Student: What is the target?

Tutor: A bacterial protein annotated as containing a TnsA endonuclease C-terminal domain, possibly represented here by just one domain. The site is a patch of helices and neighbouring loops.

Student: The target sequence is KKKLAEDWDKLKPKFRAAHRYAADKGWKFKIISETRLYDQYWENINFLKKFRRSHIDAVDQQLLLDTLQKLGQSTINQLPAHLFKDKTNVLKGIHQVWALVAKRMIACDLYCPLTAETVIWVNQNDAFVRNI

The starting binder, a nanobody, is EVQLQASGGGLVQPGGSLRLSCAASGITFSDYHVSWYRQAPGKQREVVATIIPGGIKFYQDSVEGRFTISRDMAKNTVYLQMNSLKPEDTAVYFCNAQNFDDDDGNYWGQGTQVTVSS

A model of the two together, with the target as the first chain:
């Protein structure tokens, strides 16, 4: 917590993740910025609750995760469109990607508004907090 | 019984606007992907816009920036606001509600004709 008081609002999300509890730690100037990030985070968690118990087809899960790993990163909209030609399967794929995010198998920045363009990547074993 | 009723089509000039409505009875939209599809003569039915559970919106590239999907939970109705209409938007438009966590949860409305012509 040390020397970071006044410079915290300029730090990249990676440093916020490393500080891990910054939103609630009572820094005067940063409280307004972190309250806004905290509200966004909880909105996103509430959104993801709708997908927490969703079924994910095992073949689709393997295809989605393998493809995302090979790409490094993608977006919510682009990953299923890359894999599926039929529009119904693309829509199902979008649903399943959000379910994988809710299950922490796919990561995204939960401090940003979630949209069709949200950047995603495969959650690496130590990384549930890494970029979130 | 589940019914989706699509309405709001019509004839407009290029550059005009229309708002389509899809009203549901027998389900609540909260757990459904609600999509607008369109089908032009001789073409395959294609998805135009979707609003998913929780409210995130997806658009076909050719309509992004011109069309807006929205939802009124109190009226259990999904809208498609279509601005800057072009002749290539001419089609029959259908609404669909699908719950991917329910094998029986896939419902279609009747079509509404949109014609963009001078």
């Amino acid at each position: 917590k040390k020397k970071l008081a006044e410079d915290w609002d300029k730090l990249k999300p990676k440093f916020r993740a490393a500080h891990r509890y910054a939103a609630d730690k009572g820094w005067k100037f940063k409280i307004i910025s972190e309250t806004r990030l905290y509200d966004q985070y909880w909105e996103n968690i509430n959104f993801l609750k709708k997908f927490r118990r969703s079924h994910i087809d095992a073949v689709d899960q393997q295809l989605l995760l393998d493809t995302l790993q090979k790409l490094g990163q993608s977006t919510i909209n682009q990953l299923p469109a890359h894999l599926f030609k039929d529009k119904t399967n693309v829509l199902k794929g979008i649903h399943q990607v959000w379910a994988l995010v809710a299950k922490r198998m796919i990561a995204c920045d939960l401090y940003c508004p979630l949209t069709a363009e949200t950047v995603i990547w495969v959650n690496q074993n130590d990384a549930f907090v890494r970029n979130i | 019984e589940v019914q989706l009723q699509a309405s709001g089509g019509g004839l407009v000039q290029p550059g005009g606007s229309l708002r389509l409505s899809c009203a549901a009875s027998g389900i609540t939209f909260s757990d459904y992907h609600v999509s607008w599809y369109r089908q032009a003569p001789g073409k395959q039915r294609e998805v135009v816009a979707t609003i998913i559970p929780g409210g995130i919106k997806f658009y076909q590239d050719s309509v992004e920036g011109r069309f807006t999907i929205s939802r009124d939970m109190a009226k259990n109705t999904v809208y498609l606001q279509m601005n800057s209409l072009k002749p290539e938007d001419t089609a029959v438009y259908f609404c669909n509600a699908q719950n991917f966590d329910d094998d029986d949860g896939n419902y279609w409305g009747q079509g509404t004709q949109v014609t963009v012509s001078s």

Tutor: We number each chain sequentially, without an antibody scheme. All structures and binding outcomes here are computed, and none is measured. Each round is compared with the baseline, the best design so far.

Student: The first round is H33→Q + I52→Q + G54→M. In CDR1, H33 hydrogen-bonds and packs with target H95. In CDR2, I52 rests on target F47, and G54 grazes target F47 and K50. Can I order this without losing binding?

Tutor: No, predicted binding drops sharply, and no reliable complex emerges. Polar glutamine may suit F47's ring poorly, or methionine may crowd the space glycine leaves, but the swaps can't be separated.

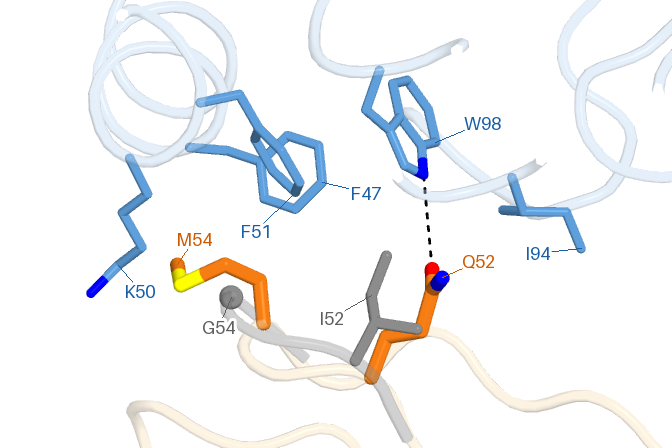
Binder swaps I52→Q and G54→M near target F47, K50, F51, I94 and W98, with old side chains gray, new ones orange and target residues blue. These views use one predicted model apiece and draw its polar contacts as dashes; only those that persist from model to model count as bonds in the text.

Student: Next is G54→L + D101→G. D101, in CDR3, lies against target S54 and hydrogen-bonds to it, to H95 and to the backbone of H55. What is the net effect?

Tutor: A large predicted loss, with the binder's placement uncertain. Glycine has no side chain to make those bonds, and leucine adds bulk at binder position 54. Either could be responsible.

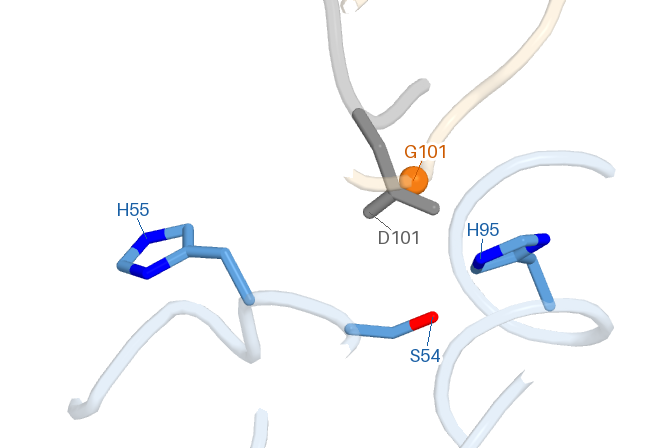
Binder swap D101→G beside target S54, H55 and H95.

Student: K57, in CDR2, only brushes target A116. Should K57→P count as a gain-of-binding variant?

Tutor: Yes, it gains predicted binding and becomes the baseline. Proline also just brushes A116, so contacts don't explain it. Its ring restricts the backbone and may steady the neighbouring binder residues I56 and F58.

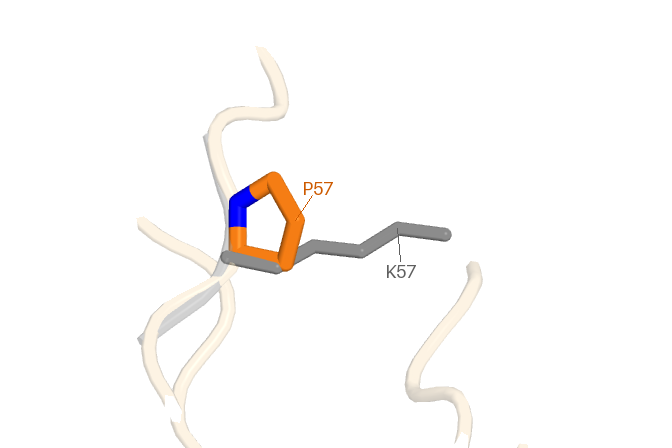
Binder swap K57→P, with no target residue near enough to draw.

Student: Now H33→Q + F58→Y + F100→Y. H33 meets target H95. F58, in CDR2, sits against target I76, N77, I94 and A116, and F100, in CDR3, against target L91, K92 and H95. Does this improve or spoil binding?

Tutor: The prediction improves, and all three swaps carry forward. Y58 keeps its packing and adds a hydrogen bond to target W98. Y100 lies on K92 and H95 and bonds to K92's backbone. Q33 merely skims L91, which binder V47 now packs against, and binder D101 loses its bond to H95. Adding hydroxyls while keeping the rings plausibly helps, though no swap can claim the credit alone.

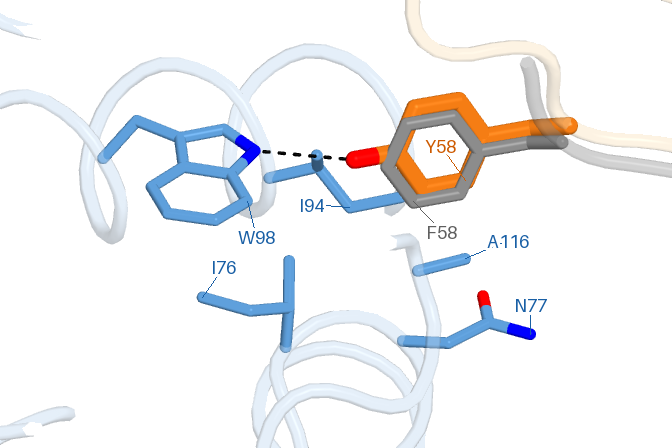
Binder swap F58→Y among target I76, N77, I94, W98 and A116.

Student: Take P57→I + Y58→A. P57 is at the edge of target A116, while Y58 has that packing and the W98 bond. Stronger or weaker?

Tutor: Much weaker in the prediction, which finds no convincing pose. Alanine probably leaves a gap where the ring sat, and losing proline may add to the cost.

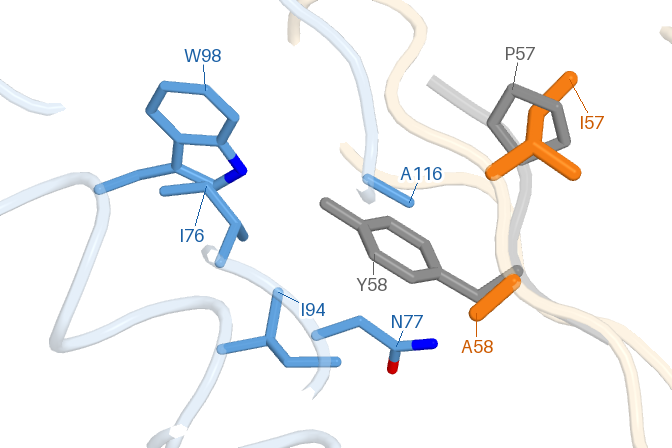
Binder swaps Y58→A and P57→I on the baseline's pose, with target I76, N77, I94, W98 and A116.

Student: What about S35→A + Y58→E + Y100→F? S35, in CDR1, lightly touches target L91, Y58 lies by target I94 and its neighbours, and Y100 bonds to target K92's backbone. Can I order it safely?

Tutor: No, expect binding to fall steeply, with no dependable placement. Glutamate brings a charge into largely nonpolar surroundings, which makes it my main suspect, but phenylalanine also gives up a hydrogen bond, and S35→A isn't tested separately.

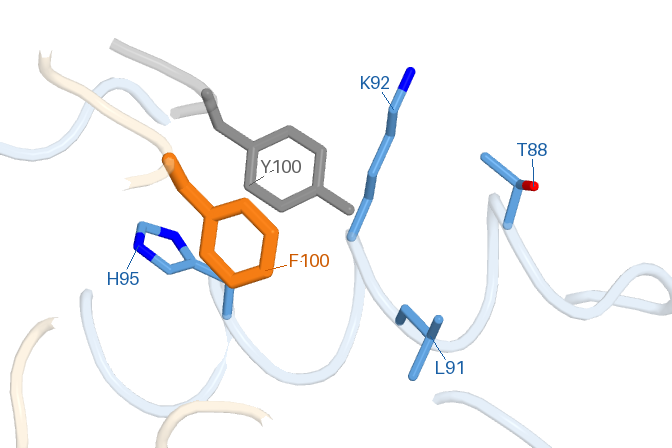
Binder swap Y100→F near target T88, L91, K92 and H95.

Student: Y58→K alone replaces the ring that contacts target I76, N77, I94, W98 and A116. What is the net effect?

Tutor: A large computed loss, and the complex becomes uncertain. This time position 58 is isolated. Lysine is long, but flexible and charged, and probably can't replace a flat ring against these residues.

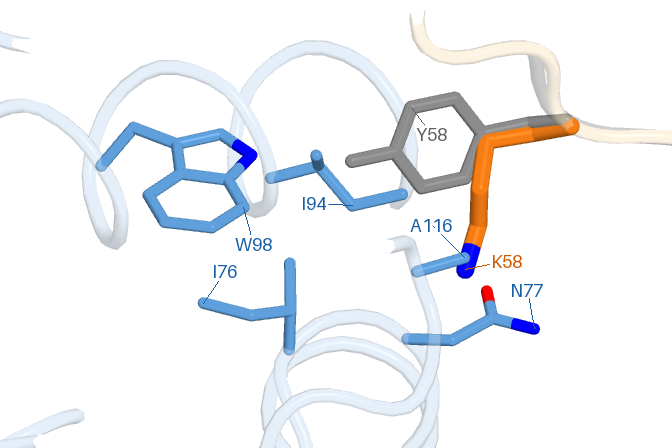
Binder swap Y58→K on the baseline's pose, surrounded by target I76, N77, I94, W98 and A116.

Student: Y58→K + Y100→F changes that same ring and removes the hydroxyl from the one on target K92 and H95. Is it a gain-of-binding variant?

Tutor: No, it loses predicted binding heavily, again without a trustworthy pose. Y58→K does that by itself, so we learn only that F100 doesn't rescue it.

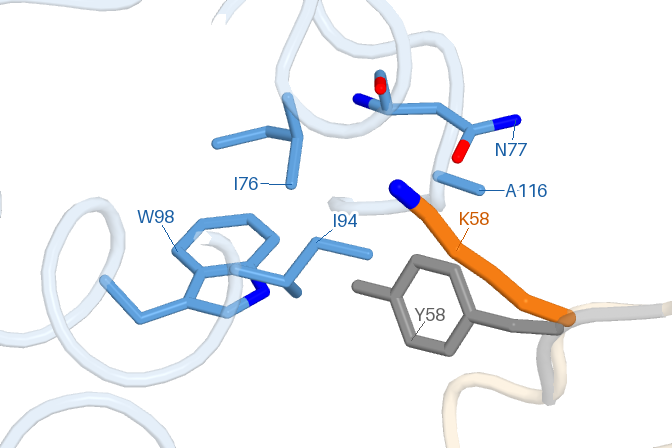
Binder swap Y58→K placed on the baseline's pose, beside target I76, N77, I94, W98 and A116.

Student: Next, P53→F + G54→A + Y100→E. P53, in CDR2, nestles against target K50 and F51, G54 grazes target F47 and K50, and Y100 covers target K92 and H95. Does this improve or spoil binding?

Tutor: It is predicted to spoil it badly, leaving no clear docking position. Glutamate might seem a good partner for K92, but it sacrifices the ring's packing. The other swaps could also reshape the CDR2 turn, so the cause stays open.

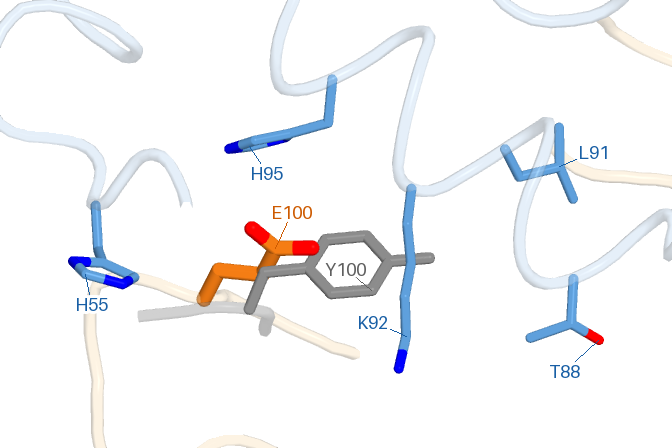
Binder swap Y100→E near target H55, T88, L91, K92 and H95.

Student: In this baseline, D101 sits against target S54 and bonds to it and to H55's backbone. With D101→Q, stronger or weaker?

Tutor: Far weaker, as modelled, with no settled pose. Glutamine can hydrogen-bond too, but it is longer and neutral. I infer that this target loop needs aspartate's short reach, its charge, or both.

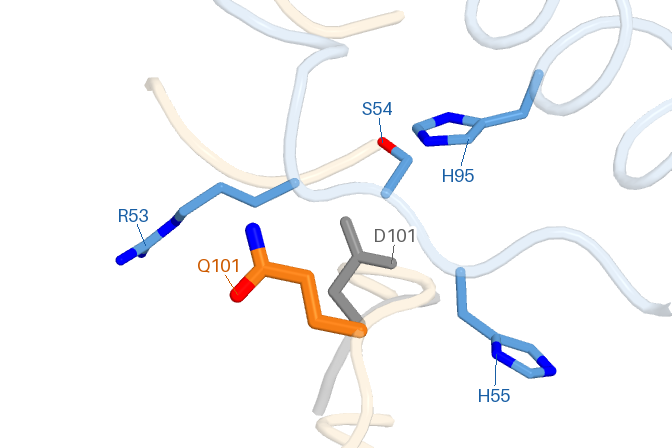
Binder swap D101→Q beside target R53, S54, H55 and H95.

Student: Binder T50, in CDR2, presses against target L91. Can I order T50→R without losing binding?

Tutor: No, predicted binding falls a long way, and the binder finds no reliable position. Arginine is probably too large for this spot, and its charge is a poor match for leucine and perhaps for the nearby target K87.

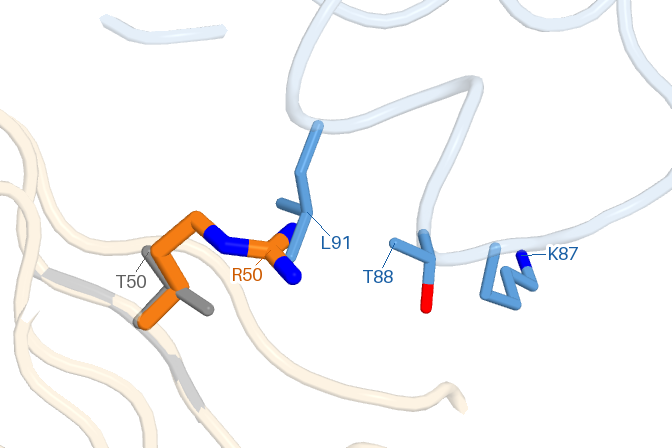
Binder swap T50→R on the baseline's pose, with target K87, T88 and L91.

Student: P57→K + Y58→F + Y100→F restores three starting residues. The proline skims target A116, and the tyrosines bond to target W98 and K92's backbone. What is the net effect?

Tutor: A large predicted loss, although the binder still docks. K57 skims A116 and both rings still pack, with F100 and Q33 now against L91. But both tyrosine hydrogen bonds vanish, and binder P53 slips off target F51. The rings seem sufficient for a pose, while the proline and hydroxyls, as a group, appear to add a lot.

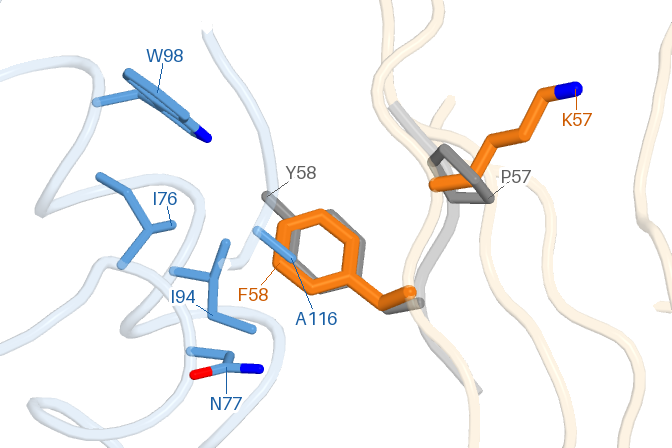
Binder swaps Y58→F and P57→K near target I76, N77, I94, W98 and A116.

Student: Consider Q33→F + Q98→I. Q33 hardly reaches target L91, and binder Q98, in CDR3, has no lasting target contact. Is this a gain-of-binding variant?

Tutor: Yes, it gains in the prediction and becomes the baseline. F33 packs against target H95, binder Y100 reaches L91, and D101 regains its H95 bond. In exchange, Y100 loses its K92 backbone bond, and binder V47 and P53 stop packing on target L91 and F51, respectively. A ring against histidine is a plausible benefit. I98 still makes no steady contact, but it could help indirectly by shaping CDR3.

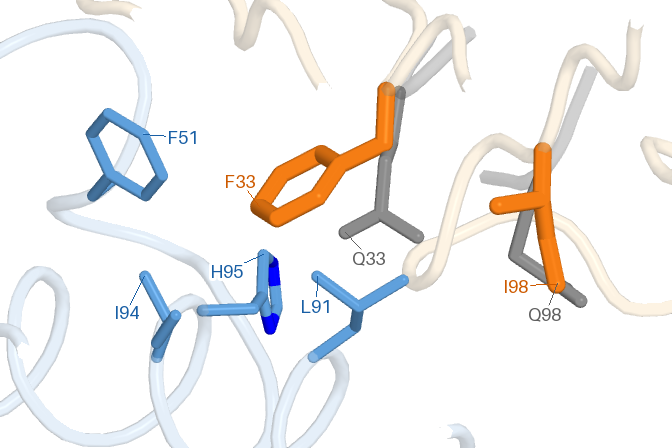
Binder swaps Q33→F and Q98→I, with target F51, L91, I94 and H95.

Student: Now I52→Y + P53→L + D101→N. I52 leans on target F47, P53 lightly touches target F47, K50 and F51, and D101 bonds to target S54 and H95. Does this improve or spoil binding?

Tutor: It spoils predicted binding severely, and no credible complex forms. Asparagine has aspartate's size without its charge, which hints that charge matters. Still, the bulkier CDR2 residues could explain the result just as well.

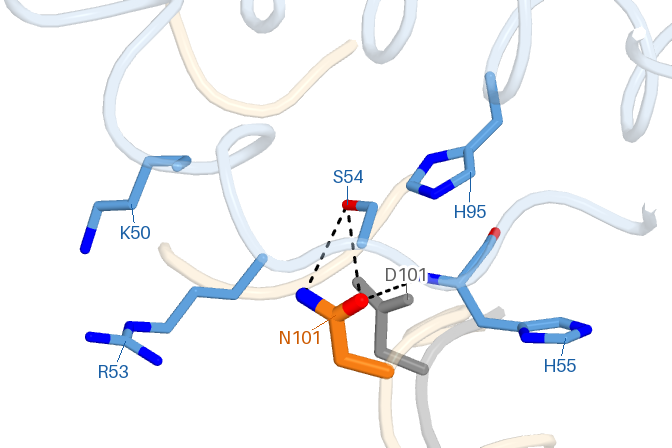
Binder swap D101→N near target K50, R53, S54, H55 and H95.

Student: In S35→K + P57→V, the serine only just meets target L91, and the proline target A116. Stronger or weaker?

Tutor: Much weaker by prediction, though it stays docked. K35 and binder V47 now pack on L91, D101 bonds to target H55's backbone again, and V57 still brushes A116. Those added contacts don't explain a loss. Burying lysine's charge or giving up proline's stiffness might.

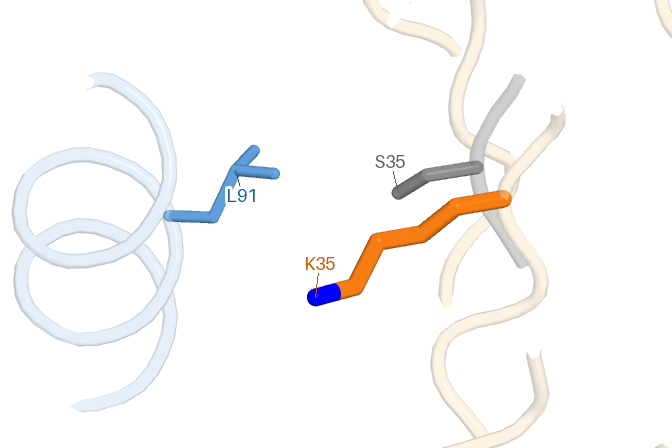
Binder swap S35→K beside target L91.

Student: Which design comes out best overall?

Tutor: The one carrying H33→F + K57→P + F58→Y + Q98→I + F100→Y relative to the start. Its predicted binding is far better, and its interface is modelled with confidence.

Its sequence is EVQLQASGGGLVQPGGSLRLSCAASGITFSDYFVSWYRQAPGKQREVVATIIPGGIPYYQDSVEGRFTISRDMAKNTVYLQMNSLKPEDTAVYFCNAINYDDDDGNYWGQGTQVTVSS

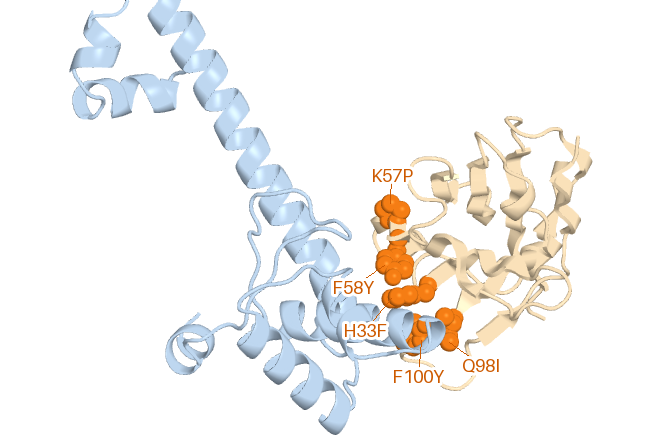
The whole final complex, with the target pale blue, the binder pale orange and side chains that differ from the start as orange spheres.

Student: So what does this target want from a binder?

Tutor: The predictions favor aromatic rings on its helical face: binder F33 against target H95, Y100 against L91, K92 and H95, and Y58 against N77, I94 and A116. Neither tyrosine's hydrogen bond persists in the best design, so their packing is the steadier feature.

They also favor proline at binder position 57, perhaps for stiffness, and a short acidic residue at 101 to bond with target S54 and H95. Compact binder side chains fill out the interface: T50 on target L91, I52 on target F47, and I56 on target F47, W98, L114 and T115. Binder V47 rests on target K87, and binder E64 sits near the like-charged target E117, but neither they nor I56 are varied here.

The clearest things to avoid in the binder are lysine at 58, arginine at 50 and glutamine at 101, each predicted to be very costly alone. Small or acidic residues at 58, glutamate at 100, lysine at 35 and added bulk at 52 to 54 also look unfavorable, though that evidence comes only from combined swaps.